Client: What is the target, and where does the binder sit?

Consultant: It is an HTH cro/C1-type domain-containing protein, or possibly one domain of it. The site is a largely hydrophobic surface formed by helices and an adjoining loop.

Client: Here is the target sequence: MARAENKTEAGGTAHLVAALAKALREQHGLTQPQLGDKLGYTAAAVSAMETCAQPASDQMLVKLEAEIGGGLGVFEKARKWILLEKYPARFRGFSELEAGAVTLCSYQTLIVDGLFQTEDYARALIGGSYPPVSEQRREELVEARLARRAIFDRDPAPHIELILEESVLRRPFGSWDVMGGQLHSLAADARRDNVFVQVLPLNRGLHGTYAGDRGAMQVVETKDHEHVVYMEIEDQGILVNDPAEVSHLARRYANIRAQALSPDESLSFIEQLAGEER

And the 70-residue starting minibinder: MNSNLLKVLIALLKFLIKFKVFMASDDDDDDEEKEEKYQYFLKKIQKLKKKGESATFEEIKKLINEIENV

The predicted pose of the binder on its target:
Amino acid sequence: MARAENKTEAGGTAHLVAALAKALREQHGLTQPQLGDKLGYTAAAVSAMETCAQPASDQMLVKLEAEIGGGLGVFEKARKWILLEKYPARFRGFSELEAGAVTLCSYQTLIVDGLFQTEDYARALIGGSYPPVSEQRREELVEARLARRAIFDRDPAPHIELILEESVLRRPFGSWDVMGGQLHSLAADARRDNVFVQVLPLNRGLHGTYAGDRGAMQVVETKDHEHVVYMEIEDQGILVNDPAEVSHLARRYANIRAQALSPDESLSFIEQLAGEER
Amino acid sequence: MNSNLLKVLIALLKFLIKFKVFMASDDDDDDEEKEEKYQYFLKKIQKLKKKGESATFEEIKKLINEIENV
């Protein structure tokens, strides 16, 4: 998460919805018992919702909209917003979402996905990035990144896909020895039974269609078989969990994958590139 | 509407704008276009804020719908 939708740091959408419900109840001149009677809930349930001890359920939000929404549609929209925060509240960031995934699909355009980075590649990347960090902080970040690899040996094994723009494989960090080690590590990981690595060639734009023009994304199937999309811009993670939006983004991912080399062709490409002299 | 409700509704509108303009976008907008949309809606929120208790549910509903169509 680092900062997926800020749930862990701020009062969050649920607290805002609770305040709205209280303010609208008071605007309508209703007591908590009176609102409860209208909603089909106890006064205690209304109180728990208004204090955020028990955030409003989807069913309660529908009834709130009907009884005190005033035509605003705010409680209906809040269902989507609370679902966005529900995932951050259940996950401590992207690493936790990743670690619990049933399916993890990554499309990357600038650098090798952190899950697939070697120690030396990660150290070079973090050590050279902006803004600079202390040596101690760098080593902490490297260690944390390497710990993510535990997912490869998890039982039951997740389904893992990685699509890399060809340019990612050609951009070195640290030294050519470091980059060569990274390419060899990718090839090794691509041979795992549960890992499928594909390369998106530089020339796909020449044929008039290129699905990757909106940048990197990760499509994740959670342990509850819900689908979410994660995207990172600067130091902020954007988590998309609206079903229609997820479906659209998953379709974009599928089209990116359709334009990539097959896993076998991609492995051959990576191995050839790793064997090139520098 | 009462002052407390307007305050909470303004907080909700600011959250909705950030969500629709920056987080739920699957469109072609670049960062400058997103910032222009954000500032446009902030100006509308400031007008509601100046109206205070004379702000109406219809004005809030209209703004919510406009934000949703971003």

Consultant: The binder's first helix lies along target L16, A19, L20, A23 and L24 and reaches W81 and L84. Its third helix meets target L72 and K77. All structures and outcomes here are computed, not measured.

Client: The first round is V8Y, in the binder's first helix, where valine touches target A19 and L20.

Consultant: The predicted effect is positive, so this becomes the template, the best design so far. The binder shifts, and tyrosine reaches target L16 as well. Its broad ring probably covers more of this hydrophobic patch than valine can.

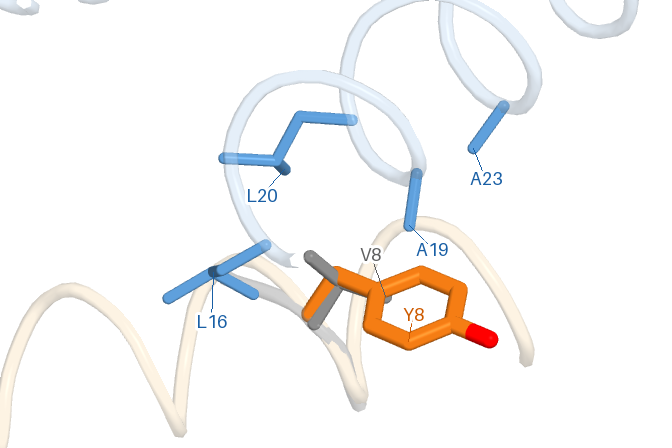
V8Y beside target L16, A19, L20 and A23, with the old side chain gray, the new one orange and target residues blue. Only one of the repeated predictions is pictured each time, with dashes for its possible hydrogen bonds; the text goes by what most predictions agree on, which may be fewer bonds.

Client: What about F57Y, in the third helix? Phenylalanine rests against target L24, Q27, G70 and L72.

Consultant: The predicted effect is neutral, and the template stays. Tyrosine keeps only G70 and L72, while the shifted binder gains a salt bridge from its E68 to target K80. The loss and gain may offset each other.

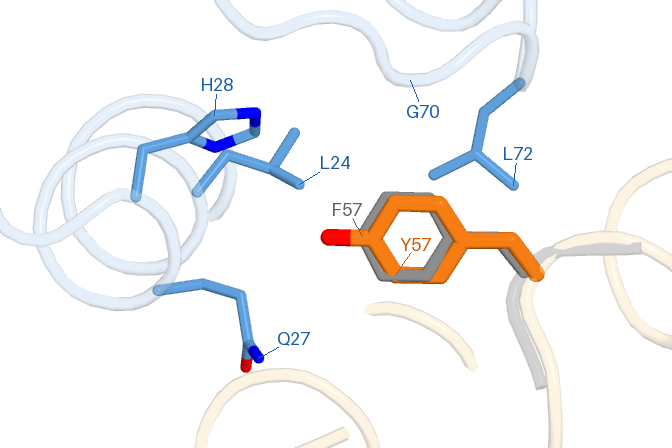
F57Y with target L24, Q27, G70 and L72.

Client: And N2S? This loop asparagine hydrogen-bonds to target Q27 through its backbone.

Consultant: That comes out neutral, so it is not kept. The pose moves, but serine makes the same backbone bond, which needs no particular side chain.

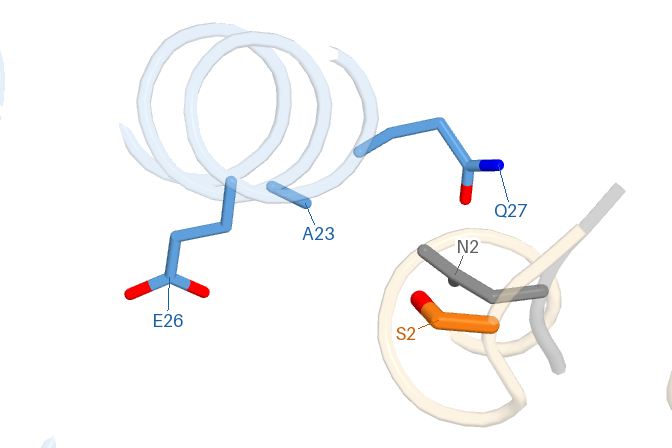
N2S near target A23, E26 and Q27.

Client: Next come A11M and F57K together. Binder A11 touches target L16, and F57 meets target L24, Q27, G70 and L72.

Consultant: The predicted effect is strongly negative, and both are dropped. No reliable binding pose emerges, so there are no contacts to read. Methionine might crowd the first helix's interface, or lysine's charge might suit the leucines poorly; the pair cannot be separated.

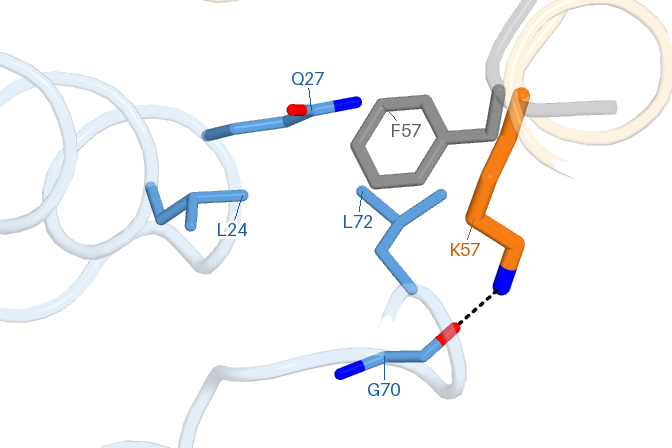
F57K with target L24, Q27, G70 and L72.

Client: How does F19L fare? That phenylalanine, late in the first helix, leans on target L84.

Consultant: Its predicted effect is positive, and the template now carries V8Y and F19L. Leucine keeps the L84 contact as the binder resettles. Binder I64 gains target W81, N65 hydrogen-bonds to target K77, and E68 pairs with target K80. A smaller hydrophobic side chain may let the third helix seat better.

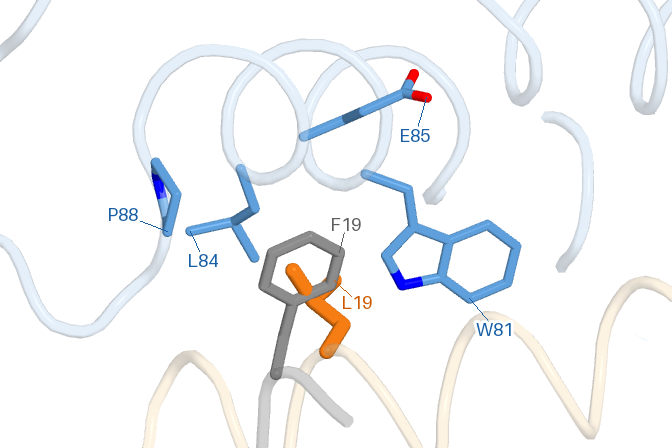
F19L among target W81, L84, E85 and P88.

Client: What of M23H, at the end of that helix, where methionine touches target P88?

Consultant: The prediction is essentially unchanged, and methionine stays. Histidine keeps P88, lies against target E85 and hydrogen-bonds to its backbone. A bond at this edge may do little more than replace one to water.

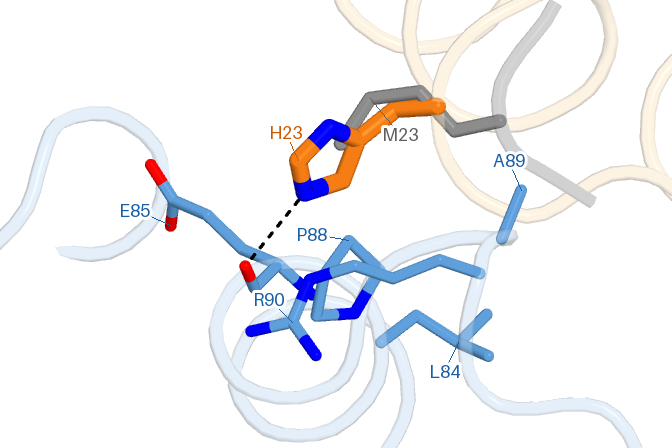
M23H near target E85, P88 and A89.

Client: Now L5I with Y8D. Binder L5 touches target A23, L24 and Q27, while Y8 covers target L16, A19 and L20.

Consultant: Together they have a large negative predicted effect and are discarded. Isoleucine keeps leucine's partners, but aspartate only grazes the target, and binder N2 loses its bonds to Q27 in the altered pose. Replacing a ring with a short, charged group on a hydrophobic patch is the likelier cause, though neither mutation is tested alone.

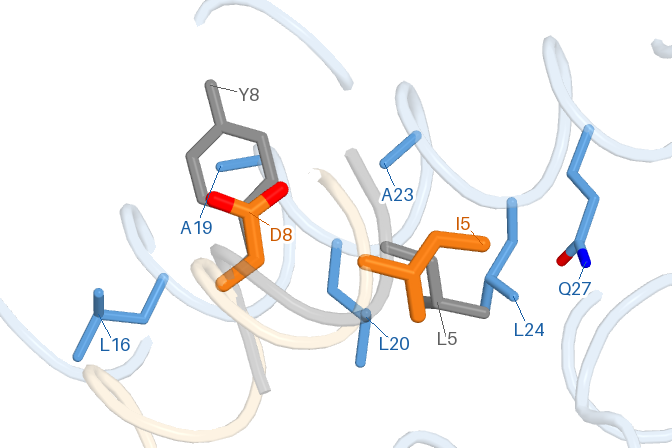
L5I and Y8D with target L16, A19, L20, A23, L24 and Q27.

Client: Suppose we pair L5V with F57M. Binder L5 has those same partners, and F57 now touches target L24, G70 and L72.

Consultant: The net predicted effect is neutral, leaving the template as it is. Valine holds all three partners. Methionine keeps just L72, while binder K61 gains a hydrogen bond to the backbone of target G71. Both positions seem to tolerate other hydrophobic residues, at least in this combination.

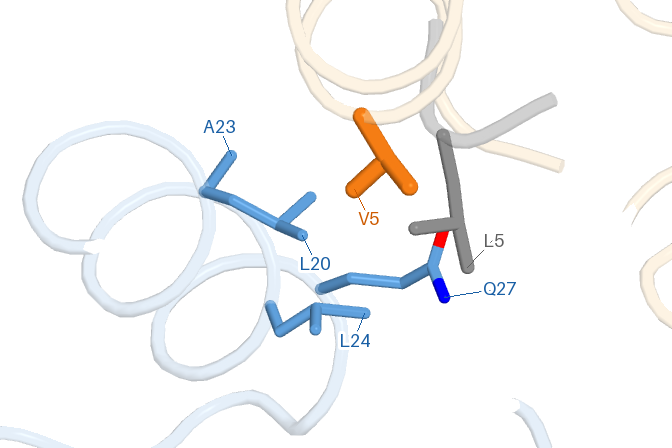
L5V beside target L20, A23, L24 and Q27.

Client: What happens with L19D, replacing the leucine against target L84?

Consultant: The predicted effect is negative, so leucine remains. Aspartate loses L84 and only brushes target W81, and binder F15 slips off target T13 and E85. Since phenylalanine and leucine both reach L84, this position probably needs a hydrophobic side chain, and a carboxylate is costly to take out of water.

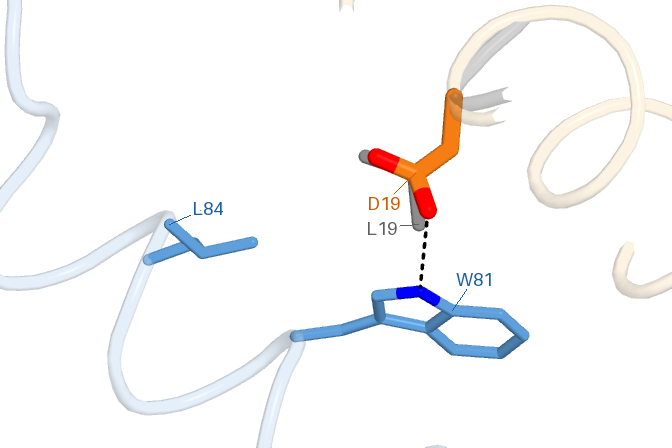
L19D with target W81 and L84.

Client: And N2S on the current template? Here asparagine has both its backbone bond and a second hydrogen bond to target Q27.

Consultant: Again neutral, and not adopted. Serine retains only the backbone bond, so the second one appears to add little.

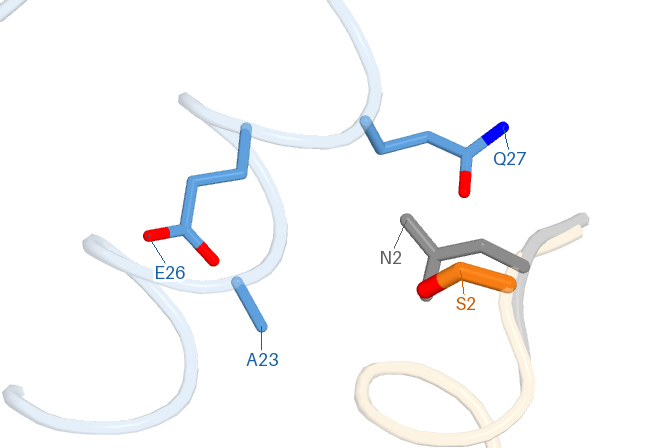
N2S with target A23, E26 and Q27.

Client: Take D27L with K61M. Binder D27, in a loop, grazes target R92, and K61, in the third helix, grazes target G71 and L72.

Consultant: Here the predicted effect is sharply negative, and neither is kept. The binder has no dependable placement on the target. Such faint original contacts do not explain this. Two charges give way to hydrophobic groups, but either mutation, or both, could be responsible.

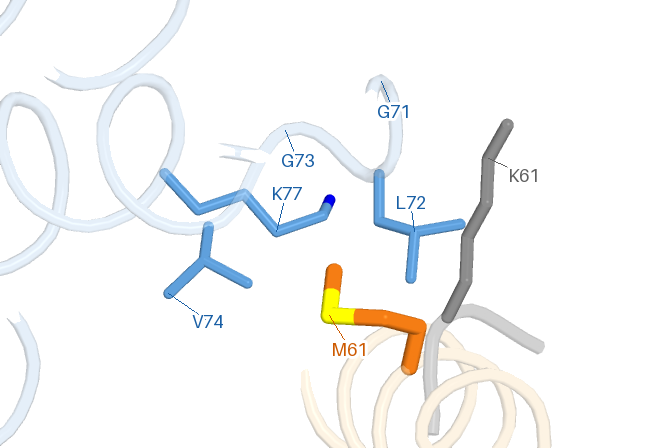
K61M near target G71, L72, V74 and K77.

Client: How about D26S and I64R? Binder D26, in the same loop, hardly reaches target R92, while I64 sits against target W81.

Consultant: The pair is negative in the prediction, so the template stands. Serine makes no lasting contact. Arginine touches W81 and hydrogen-bonds to the backbone of target L72, but brings its positive charge close to target K77, which loses its bond to binder N65. Repulsion is a plausible cause, although D26S may contribute.

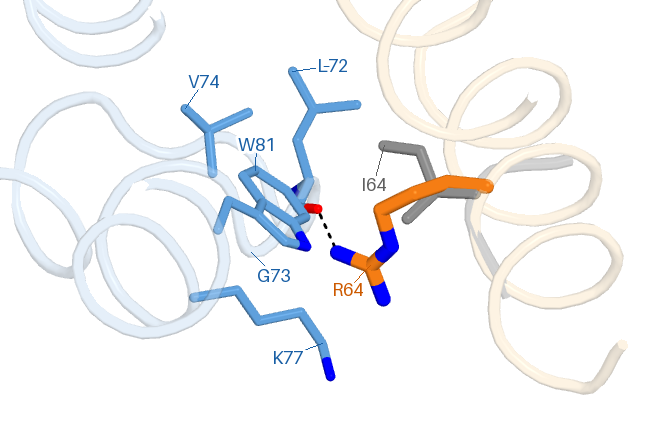
I64R with target L72, V74, K77 and W81.

Client: What does D27P do on its own, given that slight contact with target R92?

Consultant: Its predicted effect is neutral, and it is left out. The pose shifts, and proline just skims target R90. The aspartate therefore seems dispensable, which suggests that losing its charge is not enough to explain the D27L and K61M result.

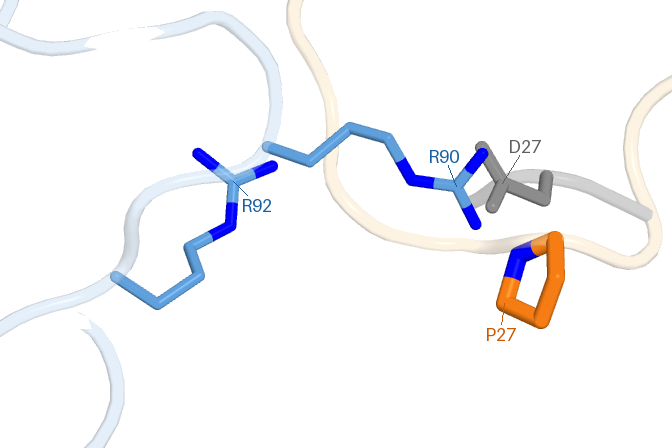
D27P near target R90 and R92.

Client: Consider L5F with L16N, both in the first helix. Binder L5 meets target A23, L24 and Q27, and binder L16 meets target W81.

Consultant: A strongly negative effect is predicted, and both are set aside. In a shifted pose, phenylalanine lies against target L20, L24 and L72, while binder L9 loses L20 and L72. Asparagine still touches W81, but offers it a polar amide. The ring may displace L9, the amide may suit tryptophan poorly, or both.

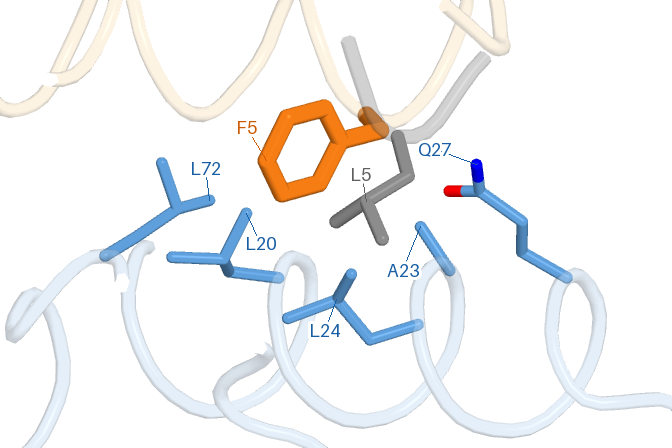
L5F among target L20, A23, L24, Q27 and L72.

Client: Then there is F15H with F57Y. Binder F15 touches target T13 and E85, and F57 touches target L24, G70 and L72.

Consultant: The predicted effect is positive, and both enter the template. Histidine nestles against target G12, T13 and L16 and hydrogen-bonds to T13, while tyrosine keeps G70 and L72. A ring that can also bond to threonine's hydroxyl suits this spot. F57Y alone is neutral on an earlier template, which points toward histidine without isolating its effect.

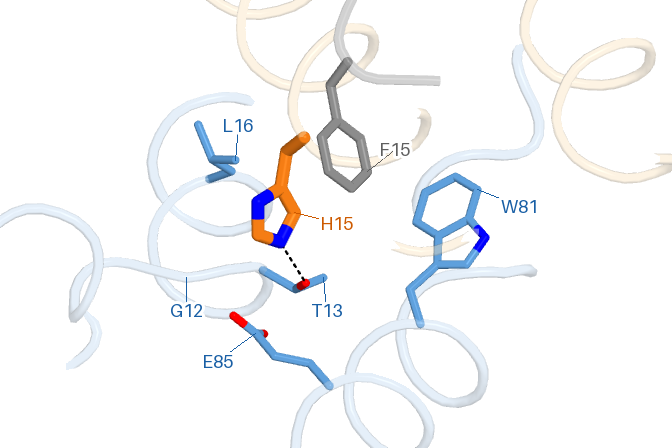
F15H with target G12, T13, L16, W81 and E85.

Client: And D27P on this template, where the aspartate has no consistent target contact?

Consultant: The prediction stays level, so aspartate remains. Proline makes no consistent contact either, as expected for a position outside the main interface.

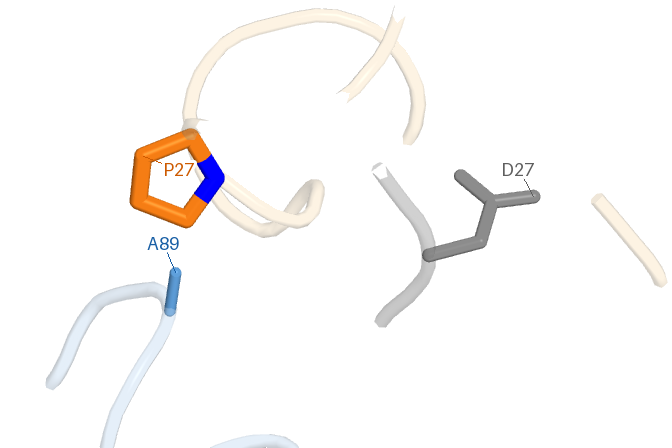
D27P with target A89.

Client: Which design comes out best overall?

Consultant: The one carrying V8Y, F15H, F19L and F57Y. Its predicted gain over the start is large, and its modelled interface is confident.

Its sequence is: MNSNLLKYLIALLKHLIKLKVFMASDDDDDDEEKEEKYQYFLKKIQKLKKKGESATYEEIKKLINEIENV

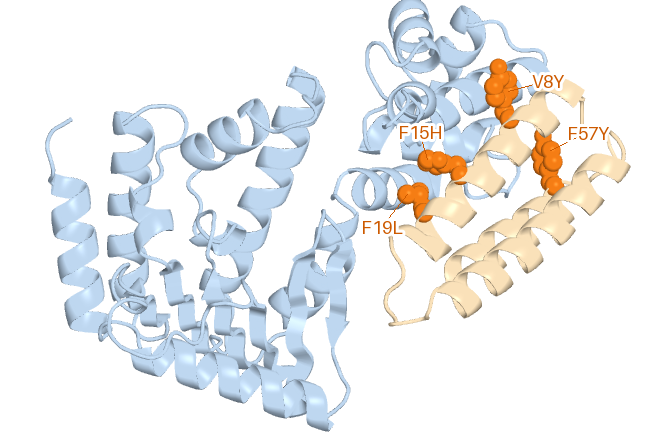
The whole final complex, with the target pale blue, the binder pale orange and the side chains that differ from the start as orange spheres.

Client: So what does this target want from a binder?

Consultant: The predictions favor a hydrophobic face on the first helix: leucine or a similar aliphatic residue at 5 against target A23 and L24, and tyrosine at 8 over target A19 and L20. Binder L9, L12 and L16 cover target L20, L72, V74 and W81, although 9 and 12 are never varied. Leucine beats phenylalanine and aspartate at 19, and finishes against target W81 and E85. Histidine at 15, favored together with Y57, adds a bond to target T13.

On the third helix, the favored design puts an aromatic ring at 57 and isoleucine at 60 against target L72, I64 against target W81, and E68 in a salt bridge with target K80. Binder positions 2, 23 and 27 each accept an alternative without predicted gain.

The clearest thing to avoid is aspartate at 19. From paired mutations, with less certainty, the predictions also disfavor charge at 8 or 57, extra bulk at 5 or 11, a polar residue at 16, a positive charge at 64 beside target K77, and hydrophobic replacements at 27 and 61 together.